# Antibody substitutions against a winged helix-turn-helix transcriptional regulator

The site on this winged helix-turn-helix transcriptional regulator posed a mixed chemical problem. Its helices and strands carried a few leucines among many charged side chains, most of them basic. A binder had to cover that surface while compensating any charged groups it shielded from water.

Target sequence: MNSAIDKDSDDDRVFKALASPVRRRILDELKVSPRTTGSLCARFSELDRTTVLQHLRVLERAELVSGRKAGRERHLSLAPLPIKRIHDRWIGGYMNAAVDLLARLDGE

Starting antibody Fv: VH: QVQLVQSGAEVKKPGASVKVSCKAFGYTFTGHLMEWVRQAPGQGLEWVGWIYPNDGKTNYAQKFQGRVTMTRDTSISTAYMELSRLRSDDTAVYYCARGEFWLDAFDIWGQGTMVTVSS VL: DIQMTQSPSSVSASVGDRVTIACRASESVDKILNWYQQRPGKAPQLLIYAASNLQSGVPSRFSGSGSGTDFTLTINSLQPEDFATYYCQQAKTDPLTFGGGTKLEIK

Modelled complex:
């Protein structure tokens, strides 16, 4: 991992990658099972193959997808650790605030 | 800097063989296909085939099947293309090119190797 | 094999002109179509990948469009360095195939 400044830049890359309904659907598919690029593209019939591949490149750069090449074929897997890092660093703390608010409303 | 550096020009007689080398710099050699393309004088581009340096798997255009052999030496990040039983119509510039990981676009090209086949 | 047909085979144009080059595939290649520029005596260089995406370092006056079988490369406001030969290439299916080229010459 890079310096503290580079760590925040890595988090920005993850947030930008997650800011796409298509990319979130891709991650949901890979959460179920690893897939070849071809089988993943077949799940997105409304998009052409090159569009799906461009989204995969964004996800790979964010380290949310890992790929292994065999000839022209690519085998893709979910890499969930950046999501856990985002949750732990940026999202989990806001849940504490929401839980505290709910507890106050109940005690009223 | 990412680049591909090819071996020098060759002059051959019909029936001989030629082996062209392509050395990769500045990127992970085993992570990309290496593509081979040729161009006869005044003509367009013709795909010869690819080798995957990681495992040595190849795929050749049908017209070269049986005459072309692509190999690599991963210890020196170098790919090779050997063409046998040369004919005068094999006279061309031979290029190696790197296939980009996701889309296999040829994003880095060698400088080309002129192979001349003449009596 | 997928045949790639380019037109025109050559075009004469002036600096500042807009030029459009067509490429047609014999069957659908989706958007898996690349464009290369080759200056005389030089290796080809990737210009556009996946029909419409500019390779890093390529000026914005270049653009590509199309899907399926019909593709175009457009050069807006031609510069002296743009006089070269342009090739399309399908990369969907081996054997990879190139168009015959379009030579762009100064008028």
């Amino acid at each position: 991992m890079n310096s503290a400044i580079d760590k925040d830049s890595d988090d920005d890359r993850v947030f930008k990658a997650l800011a796409s309904p298509v990319r979130r659907r891709i991650l949901d598919e890979l959460k179920v099972s690893p897939r070849t690029t071809g089988s993943l593209c077949a799940r997105f019939s409304e998009l052409d193959r090159t569009t799906v591949l461009q989204h995969l490149r964004v996800l790979e750069r964010a380290e949310l997808v890992s790929g292994r090449k065999a000839g022209r074929e690519r085998h893709l897997s979910l890499a969930p650790l950046p999501i856990k890092r985002i949750h732990d660093r940026w999202i989990g703390g806001y849940m504490n605030a929401a839980v505290d608010l709910l507890a106050r409303l109940d005690g009223e | 800097q990412v680049q591909l550096v090819q071996s020098g020009a060759e002059v051959k007689k019909p029936g001989a063989s030629v082996k062209v080398s392509c050395k990769a710099f500045g990127y992970t050699f085993t992570g990309h296909l290496m593509e081979w393309v040729r161009q006869a004088p005044g003509q367009g581009l013709e795909w010869v085939g690819w080798i995957y340096p990681n495992d040595g798997k190849t795929n050749y255009a049908q017209k070269f099947q049986g005459r072309v052999t692509m190999t690599r030496d991963t210890s020196i990040s170098t790919a090779y293309m050997e063409l046998s039983r040369l004919r005068s119509d094999d006279t061309a510039v031979y290029y190696c090119a790197r296939g980009e990981f996701w889309l296999d676009a040829f994003d880095i090209w060698g400088q080309g190797t002129m192979v001349t086949v003449s009596s | 094999d997928i045949q790639m047909t380019q037109s025109p085979s050559s075009v004469s144009a002036s600096v500042g002109d807009r030029v459009t080059i067509a490429c047609r595939a014999s069957e659908s290649v989706d958007k898996i179509l690349n464009w290369y520029q080759q200056r005389p005596g030089k290796a080809p260089q990737l210009l556009i990948y996946a029909a419409s995406n500019l390779q890093s370092g390529v000026p914005s006056r270049f653009s590509g469009s199309g899907s399926g079988t019909d593709f175009t490369l457009t050069i807006n406001s031609l510069q002296p360095e743009d006089f070269a030969t342009y090739y399309c290439q399908q990369a969907k299916t081996d054997p990879l195939t190139f168009g015959g080229g379009t030579k762009l010459e100064i008028k």

All structures and binding effects described here were computed, and none was measured. Numbering is sequential along each chain. Binder residues are marked VH or VL, and each design was compared with the baseline, the best design up to that point.

## Design 1: VH G31Y+F101Q+D104Y

These substitutions changed VH G31 in CDR-H1 and VH F101 and D104 in CDR-H3. Their original contacts were unknown, because the starting antibody had no reliable placement on the target. Predicted affinity was lower. The variant could not be placed reliably either, leaving no structural explanation.

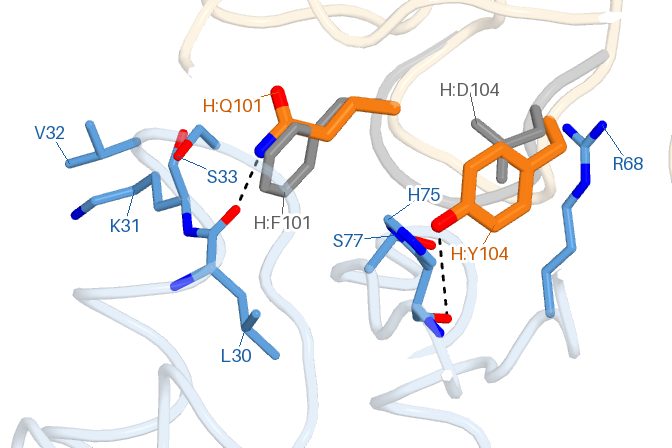
VH D104Y and F101Q near target K31, R68 and H75, with the old binder laid onto the new pose (old side chains gray, new ones orange, target residues blue). In every panel, a dashed line is a polar contact in that particular model; only those that persist from model to model count as bonds in the text.

## Design 2: VH Y52W+W102E

VH Y52 in CDR-H2 became a larger aromatic and VH W102 in CDR-H3 became an acid. Neither had known contacts. The calculation disfavored the pair. The binding geometry stayed uncertain, and the two effects could not be separated.

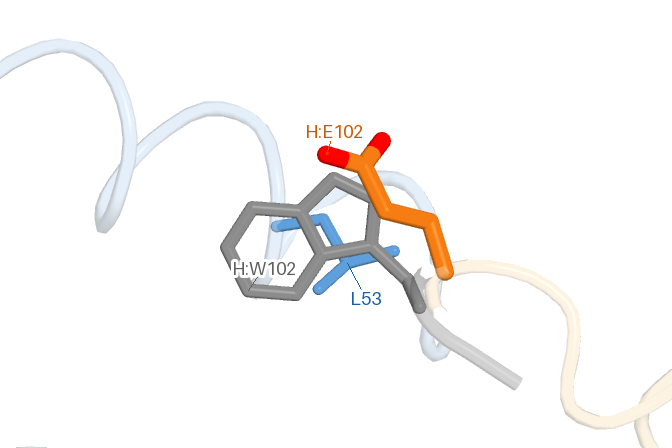
VH W102E near target L53, with the old binder laid onto the new pose.

## Design 3: VH E35H

Histidine replaced VH E35 in CDR-H1, whose partners were likewise undefined. The substitution was expected to hurt. No dependable pose emerged, although losing a negative charge was a plausible cost against so basic a site.

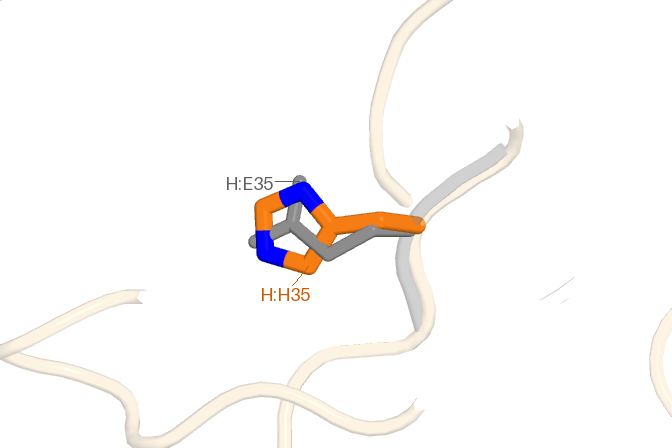
VH E35H, with the old binder laid onto the new pose and no target residue close enough to draw.

## Design 4: VH N54D+W102I

VH N54 in CDR-H2 became aspartate and VH W102 became isoleucine, again with no earlier contacts to go by. The modelled interaction got stronger, and this design became the baseline.

A defined pose appeared, in which VH D54 formed a salt bridge with target R68 and VH I102 lay against the helical residues L53, L56, R57 and E60. Charge pairing or nonpolar packing could have contributed, but neither substitution was tested alone.

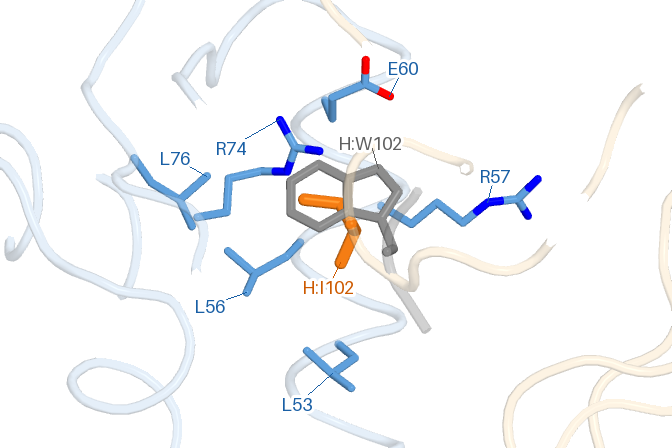
VH W102I beside target L53, L56, R57 and E60.

## Design 5: VH D54G+D55E+F101D

VH D54 and D55 both paired with target R68. VH F101 rested against target E60, G67, R74 and L76, and its backbone hydrogen-bonded to R74. Replacing all three lowered predicted affinity and left the pose uncertain. Possible causes included disturbed pairing with R68 and an acid placed near target E60.

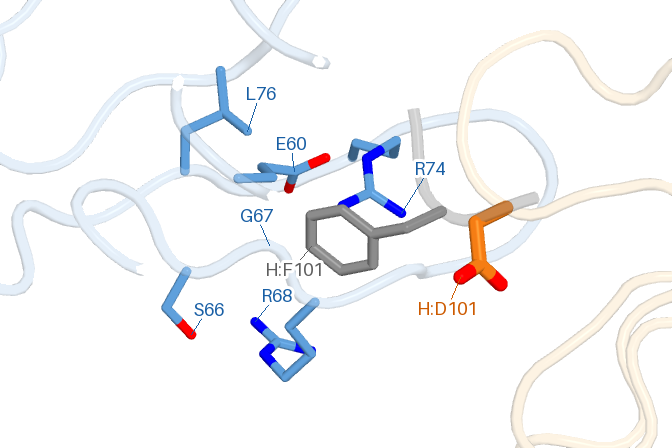
VH F101D among target E60, G67, R74 and L76.

## Design 6: VH F101T+D104Q

Threonine replaced the VH F101 ring that lay against target E60, G67, R74 and L76. Glutamine replaced VH D104, which formed salt bridges with target K69 and R72. The calculation strongly disfavored this design, and its contacts could not be assigned. Giving up ring packing and a paired charge together probably cost CDR-H3 much of its hold.

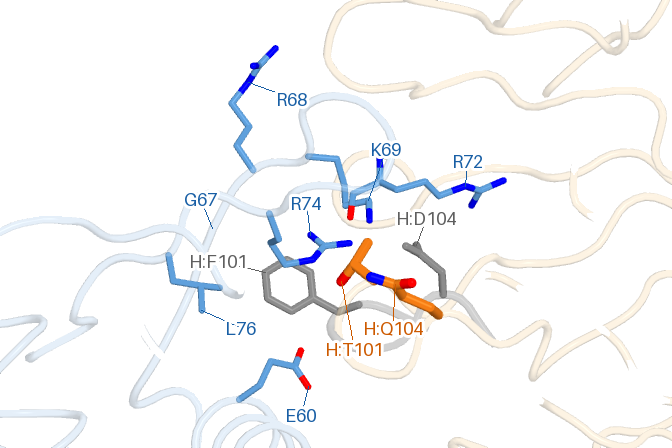
VH F101T and D104Q laid onto the earlier pose, near target E60, K69, R72 and R74.

## Design 7: VH G31E+Y52Q

VH G31 only grazed target R74, while VH Y52 lay against R68 and K69 and hydrogen-bonded to the K69 backbone. With glutamate and glutamine in their places, predicted affinity was higher, and both were carried forward.

VH Q52 hydrogen-bonded to the target G71 backbone, VH E31 just reached K69, and VH W50 gained packing against R72. VH D54 and D55 lost their salt bridges to R68. A better fit around the target's G71–R72 loop may have outweighed that loss.

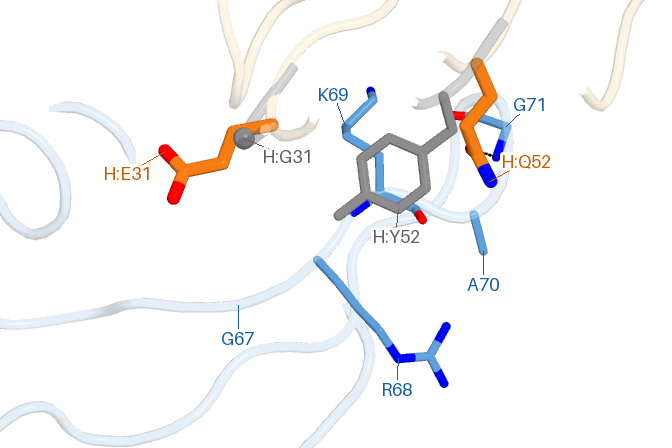
VH Y52Q and G31E beside target R68, K69, A70 and G71.

## Design 8: VH L33H+D104Y

VH L33 in CDR-H1 packed against target K69 and R72, and VH D104 now paired with K69, R72 and R74. Substituting histidine and tyrosine made the modelled interaction much weaker. No trustworthy pose remained. Removing an acid from this basic cluster was a likely cost, though the lost leucine could also have mattered.

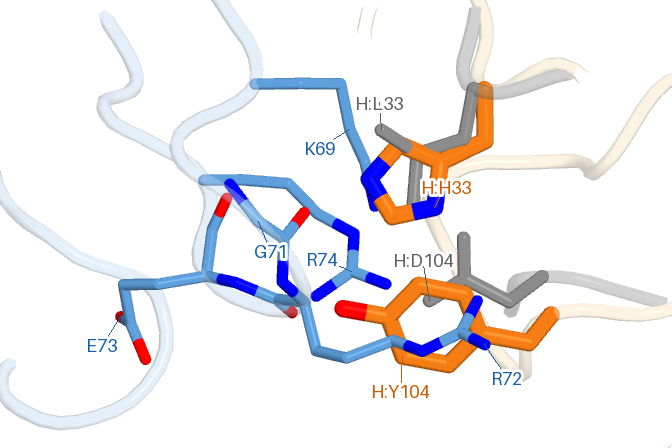
VH D104Y and L33H laid onto the earlier pose, near target K69, R72 and R74.

## Design 9: VH L33N + VL N53E+L96D

VH L33 contacted target K69 and R72, VL L96 in CDR-L3 also lay against R72, and VL N53 in CDR-L2 brushed Q54. The three polar replacements were expected to hurt greatly. The new geometry was unresolved, but the result suggested that extra negative charge could not make up for leucine packing around R72.

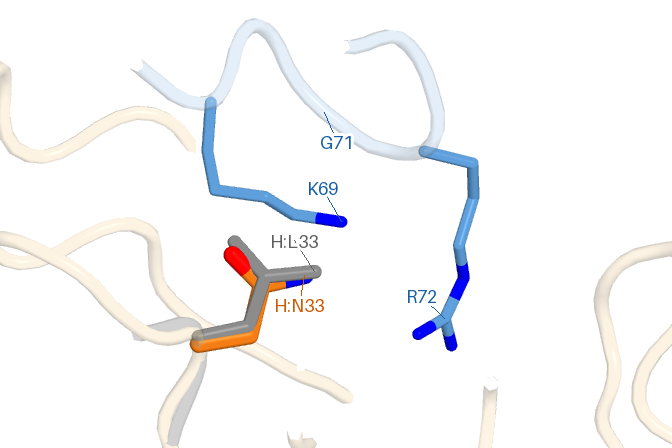
VH L33N laid onto the earlier pose, near target K69, G71 and R72.

## Design 10: VH I102W

Tryptophan, the starting residue, replaced VH I102, which touched target L53, L56, R57 and E60 and hydrogen-bonded through its backbone to R74. The calculation favored this substitution, and it entered the baseline.

The pose shifted. VH W102 covered the same helical residues plus R74, and its backbone bonded to Q54. VH E31 gained a salt bridge to K69 and a backbone hydrogen bond to R74, while VH E100 no longer sat near the like charge of target E60. VH L33 traded K69 for G71, and VH W50 left R72.

The broad indole probably suited the leucines and arginine stems better than isoleucine did. This hinted that VH N54D drove the gain in design 4, although the surrounding sequence had since changed.

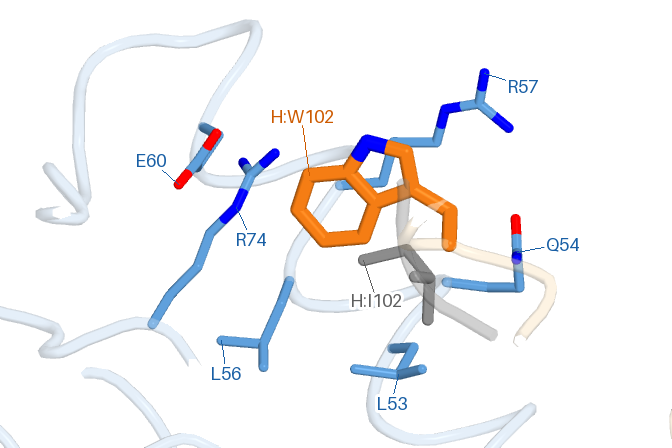
VH I102W near target L53, L56, R57, E60 and R74, with the old binder laid onto the new pose.

## Design 11: VH Q52V+D104E

VH Q52 lay against target K69 and hydrogen-bonded to the backbones of K69 and G71. In the shifted pose, VH D104 paired with target R49. With valine and glutamate, predicted affinity was much lower and the binder's placement became unreliable. Valine's side chain could not supply those hydrogen bonds, and the longer acid may have fitted R49 poorly.

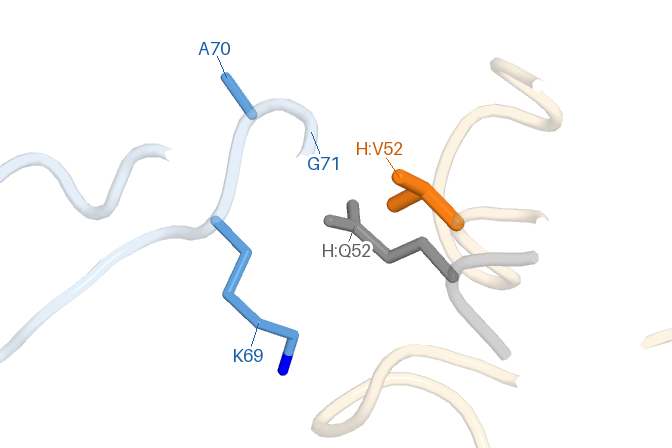
VH Q52V beside target K69, A70 and G71.

## Design 12: VH E35D+F101W

This design shortened VH E35, which formed a salt bridge with target R72, and enlarged VH F101, which contacted T37, L53, R72, E73 and R74. The modelled interaction got weaker.

VH D35 kept the bridge, while VH W101 lay against target L53, L56, R57 and R74. VH E31 lost its bridge to K69 and backbone bond to R74, and VH E100 lost a bridge to R57. New contacts from VH D54 to K69 and VL I32 to R49 apparently did not compensate.

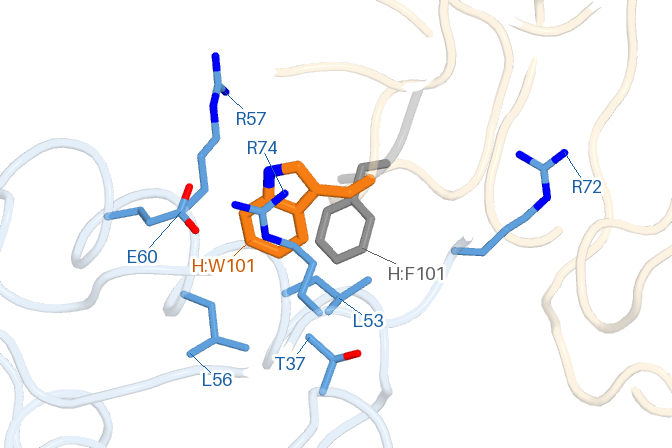
VH F101W among target T37, L53, L56, R57 and R74.

## Design 13: VH L33I

VH L33, which rested on target G71 and R72, was exchanged for its isomer. This single substitution was strongly disfavored by the calculation.

VH I33 retained only G71. The same VH E31 and E100 interactions disappeared as in design 12, and VL I32 again gained packing against R49. Branching closer to the backbone probably spoiled the fit against the target loop, so hydrophobicity alone seemed insufficient here.

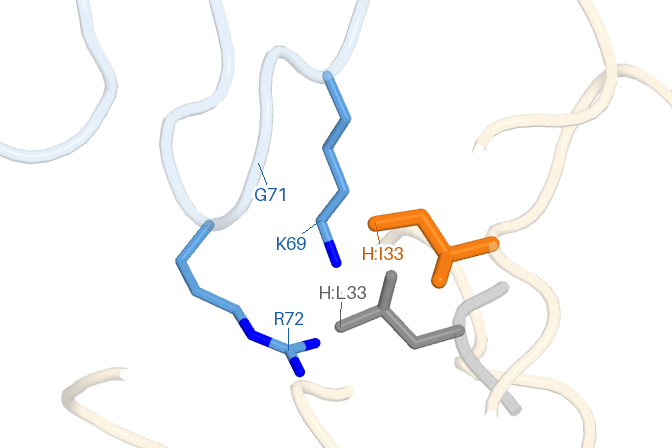
VH L33I beside target K69, G71 and R72.

## Design 14: VL I32Y+L96Y

Tyrosines replaced VL I32 in CDR-L1, in marginal contact with target R49, and VL L96, which lay against R72. Predicted affinity fell.

VL Y32 packed against and hydrogen-bonded to R49, and VL Y96 still met R72. However, the pose moved. VH W50 and F101 gained packing, but VH E31 lost its K69 bridge and R74 backbone bond, and VH Q52 lost its packing against K69. The larger rings may have made local contacts at the expense of the overall fit.

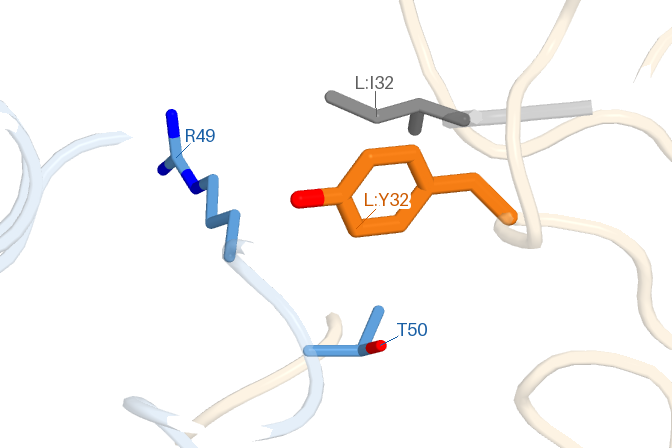
VL I32Y beside target R49 and T50.

## Design 15: VH E31D+Q52I

VH E31 formed salt bridges with target K69 and R74 and a backbone bond to R74, while VH Q52 bonded to the K69 and G71 backbones. Shortening the acid and making the glutamine nonpolar was expected to hurt severely. No contacts could be assigned with confidence. As in design 11, a branched hydrocarbon at VH 52 could have left the target backbone without a partner.

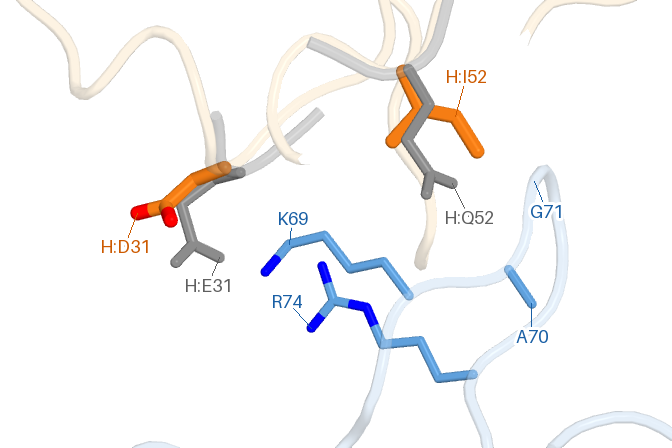
VH Q52I and E31D laid onto the earlier pose, near target K69, G71 and R74.

## Design 16: VH E31K+G99E+F101H

Lysine reversed the charge of VH E31, the partner of target K69 and R74. Glutamate replaced VH G99 in CDR-H3, which had no consistent contact, and histidine replaced VH F101 against T37, L53, R72, E73 and R74. The modelled interaction got stronger, and all three joined the baseline.

VH E99 formed a salt bridge with K69, while VH K31 only skimmed K69 and R74. VH H101 packed against T37, K69, E73 and R74 and hydrogen-bonded to T37 and the R72 backbone. VH E100 lost its bridge to R57. The relocated acid and polar ring plausibly outweighed the lost bridges, though no substitution was isolated.

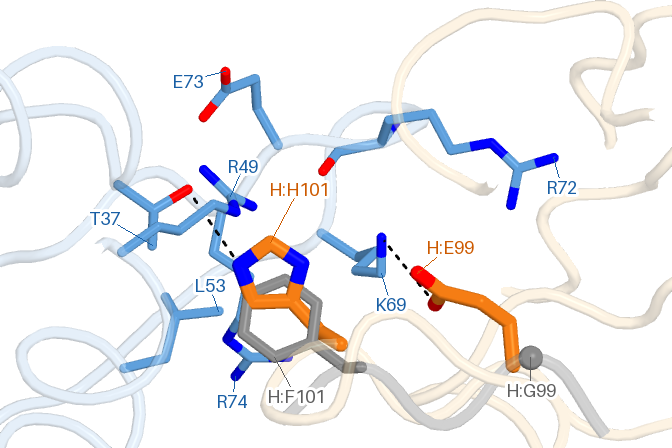
VH F101H and G99E among target T37, K69, R72, E73 and R74.

## Design 17: VH K31T+E99D + VL A50Y

VH K31 lightly touched target K69 and R74, VH E99 paired with K69, and VL A50 in CDR-L2 sat against T50. After all three were replaced, predicted affinity was far lower and the pose was indeterminate. Aspartate may have fallen short of K69, or tyrosine may have crowded T50.

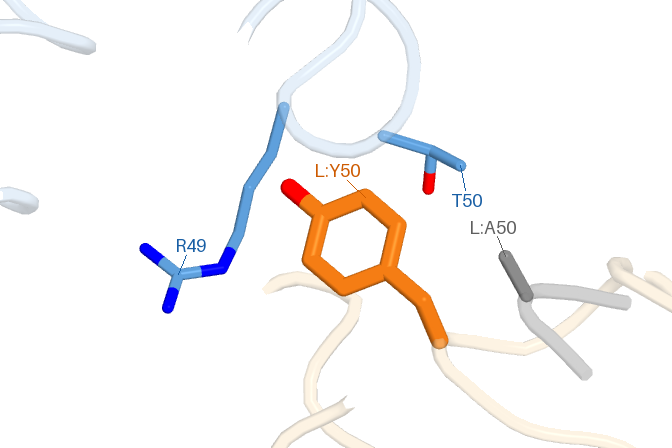
VL A50Y beside target R49 and T50.

## Design 18: VH D104Y + VL N53T

Tyrosine replaced VH D104, the salt-bridge partner of target R49, and threonine replaced VL N53, which just reached T50. The calculation heavily disfavored the pair and gave no reliable geometry. Exchanging the paired acid for a bulky ring seemed the likelier cause, given how little VL N53 touched.

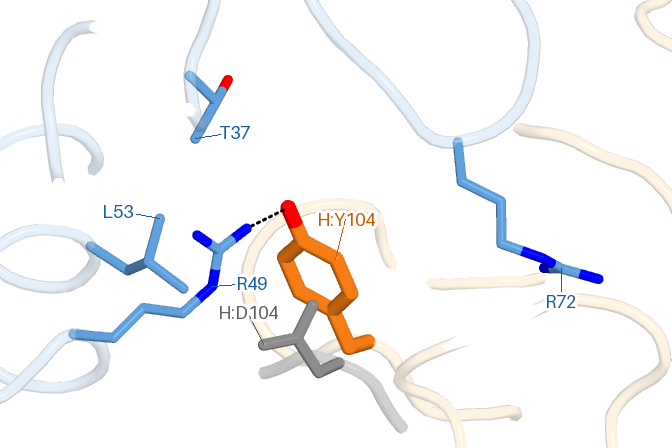
VH D104Y near target T37, R49, L53 and R72.

## The resulting design and the target's preferences

Design 16 was the best overall, with predicted affinity far above that of the start and a moderately confident modelled interface. It differed from the start by VH G31K+Y52Q+N54D+G99E+F101H.

Final sequence: VH: QVQLVQSGAEVKKPGASVKVSCKAFGYTFTKHLMEWVRQAPGQGLEWVGWIQPDDGKTNYAQKFQGRVTMTRDTSISTAYMELSRLRSDDTAVYYCAREEHWLDAFDIWGQGTMVTVSS VL: DIQMTQSPSSVSASVGDRVTIACRASESVDKILNWYQQRPGKAPQLLIYAASNLQSGVPSRFSGSGSGTDFTLTINSLQPEDFATYYCQQAKTDPLTFGGGTKLEIK

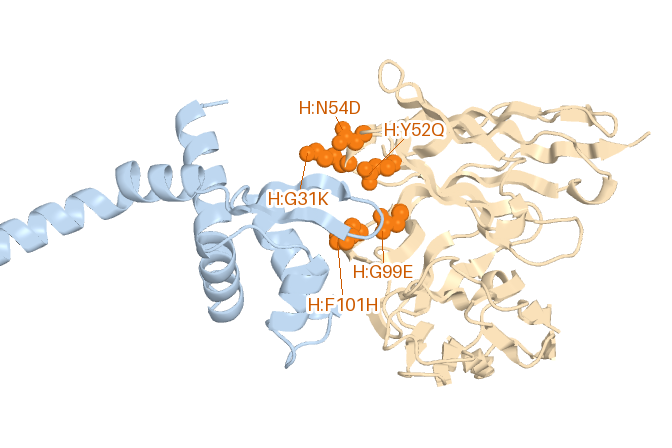
The whole final complex, with the target pale blue, the binder pale orange and side chains that differ from the start as orange spheres.

The predictions favored closely fitted packing at two positions, each supported by a single substitution. Tryptophan outperformed isoleucine at VH 102, against target L53, L56, R57, E60 and R74. Leucine far outperformed isoleucine at VH 33, beside the target's G71–R72 loop.

Around these, the favored model paired acids with the target's basic residues: VH E35 and VL D94 with R72, VH E99 with K69, and VH D104 with R49. VL K31 complemented target D48. Hydrogen bonds came from VH Q52 to the K69 and G71 backbones, and from the compact ring of VH H101 to T37 and the R72 backbone. Aliphatic VL I32, A50 and L96 covered target R49, T50 and R72, respectively.

The calculation disfavored histidine at VH 35 and every design that replaced VH L33 or D104, put a branched hydrocarbon at VH 52, or introduced tyrosine at those VL contacts. Most of these warnings came from combined substitutions, so they applied less firmly to any one residue. Overall, the predictions favored side chains whose shape and reach suited a specific target partner, and keeping the same charge or hydrophobicity was no guarantee of keeping predicted affinity.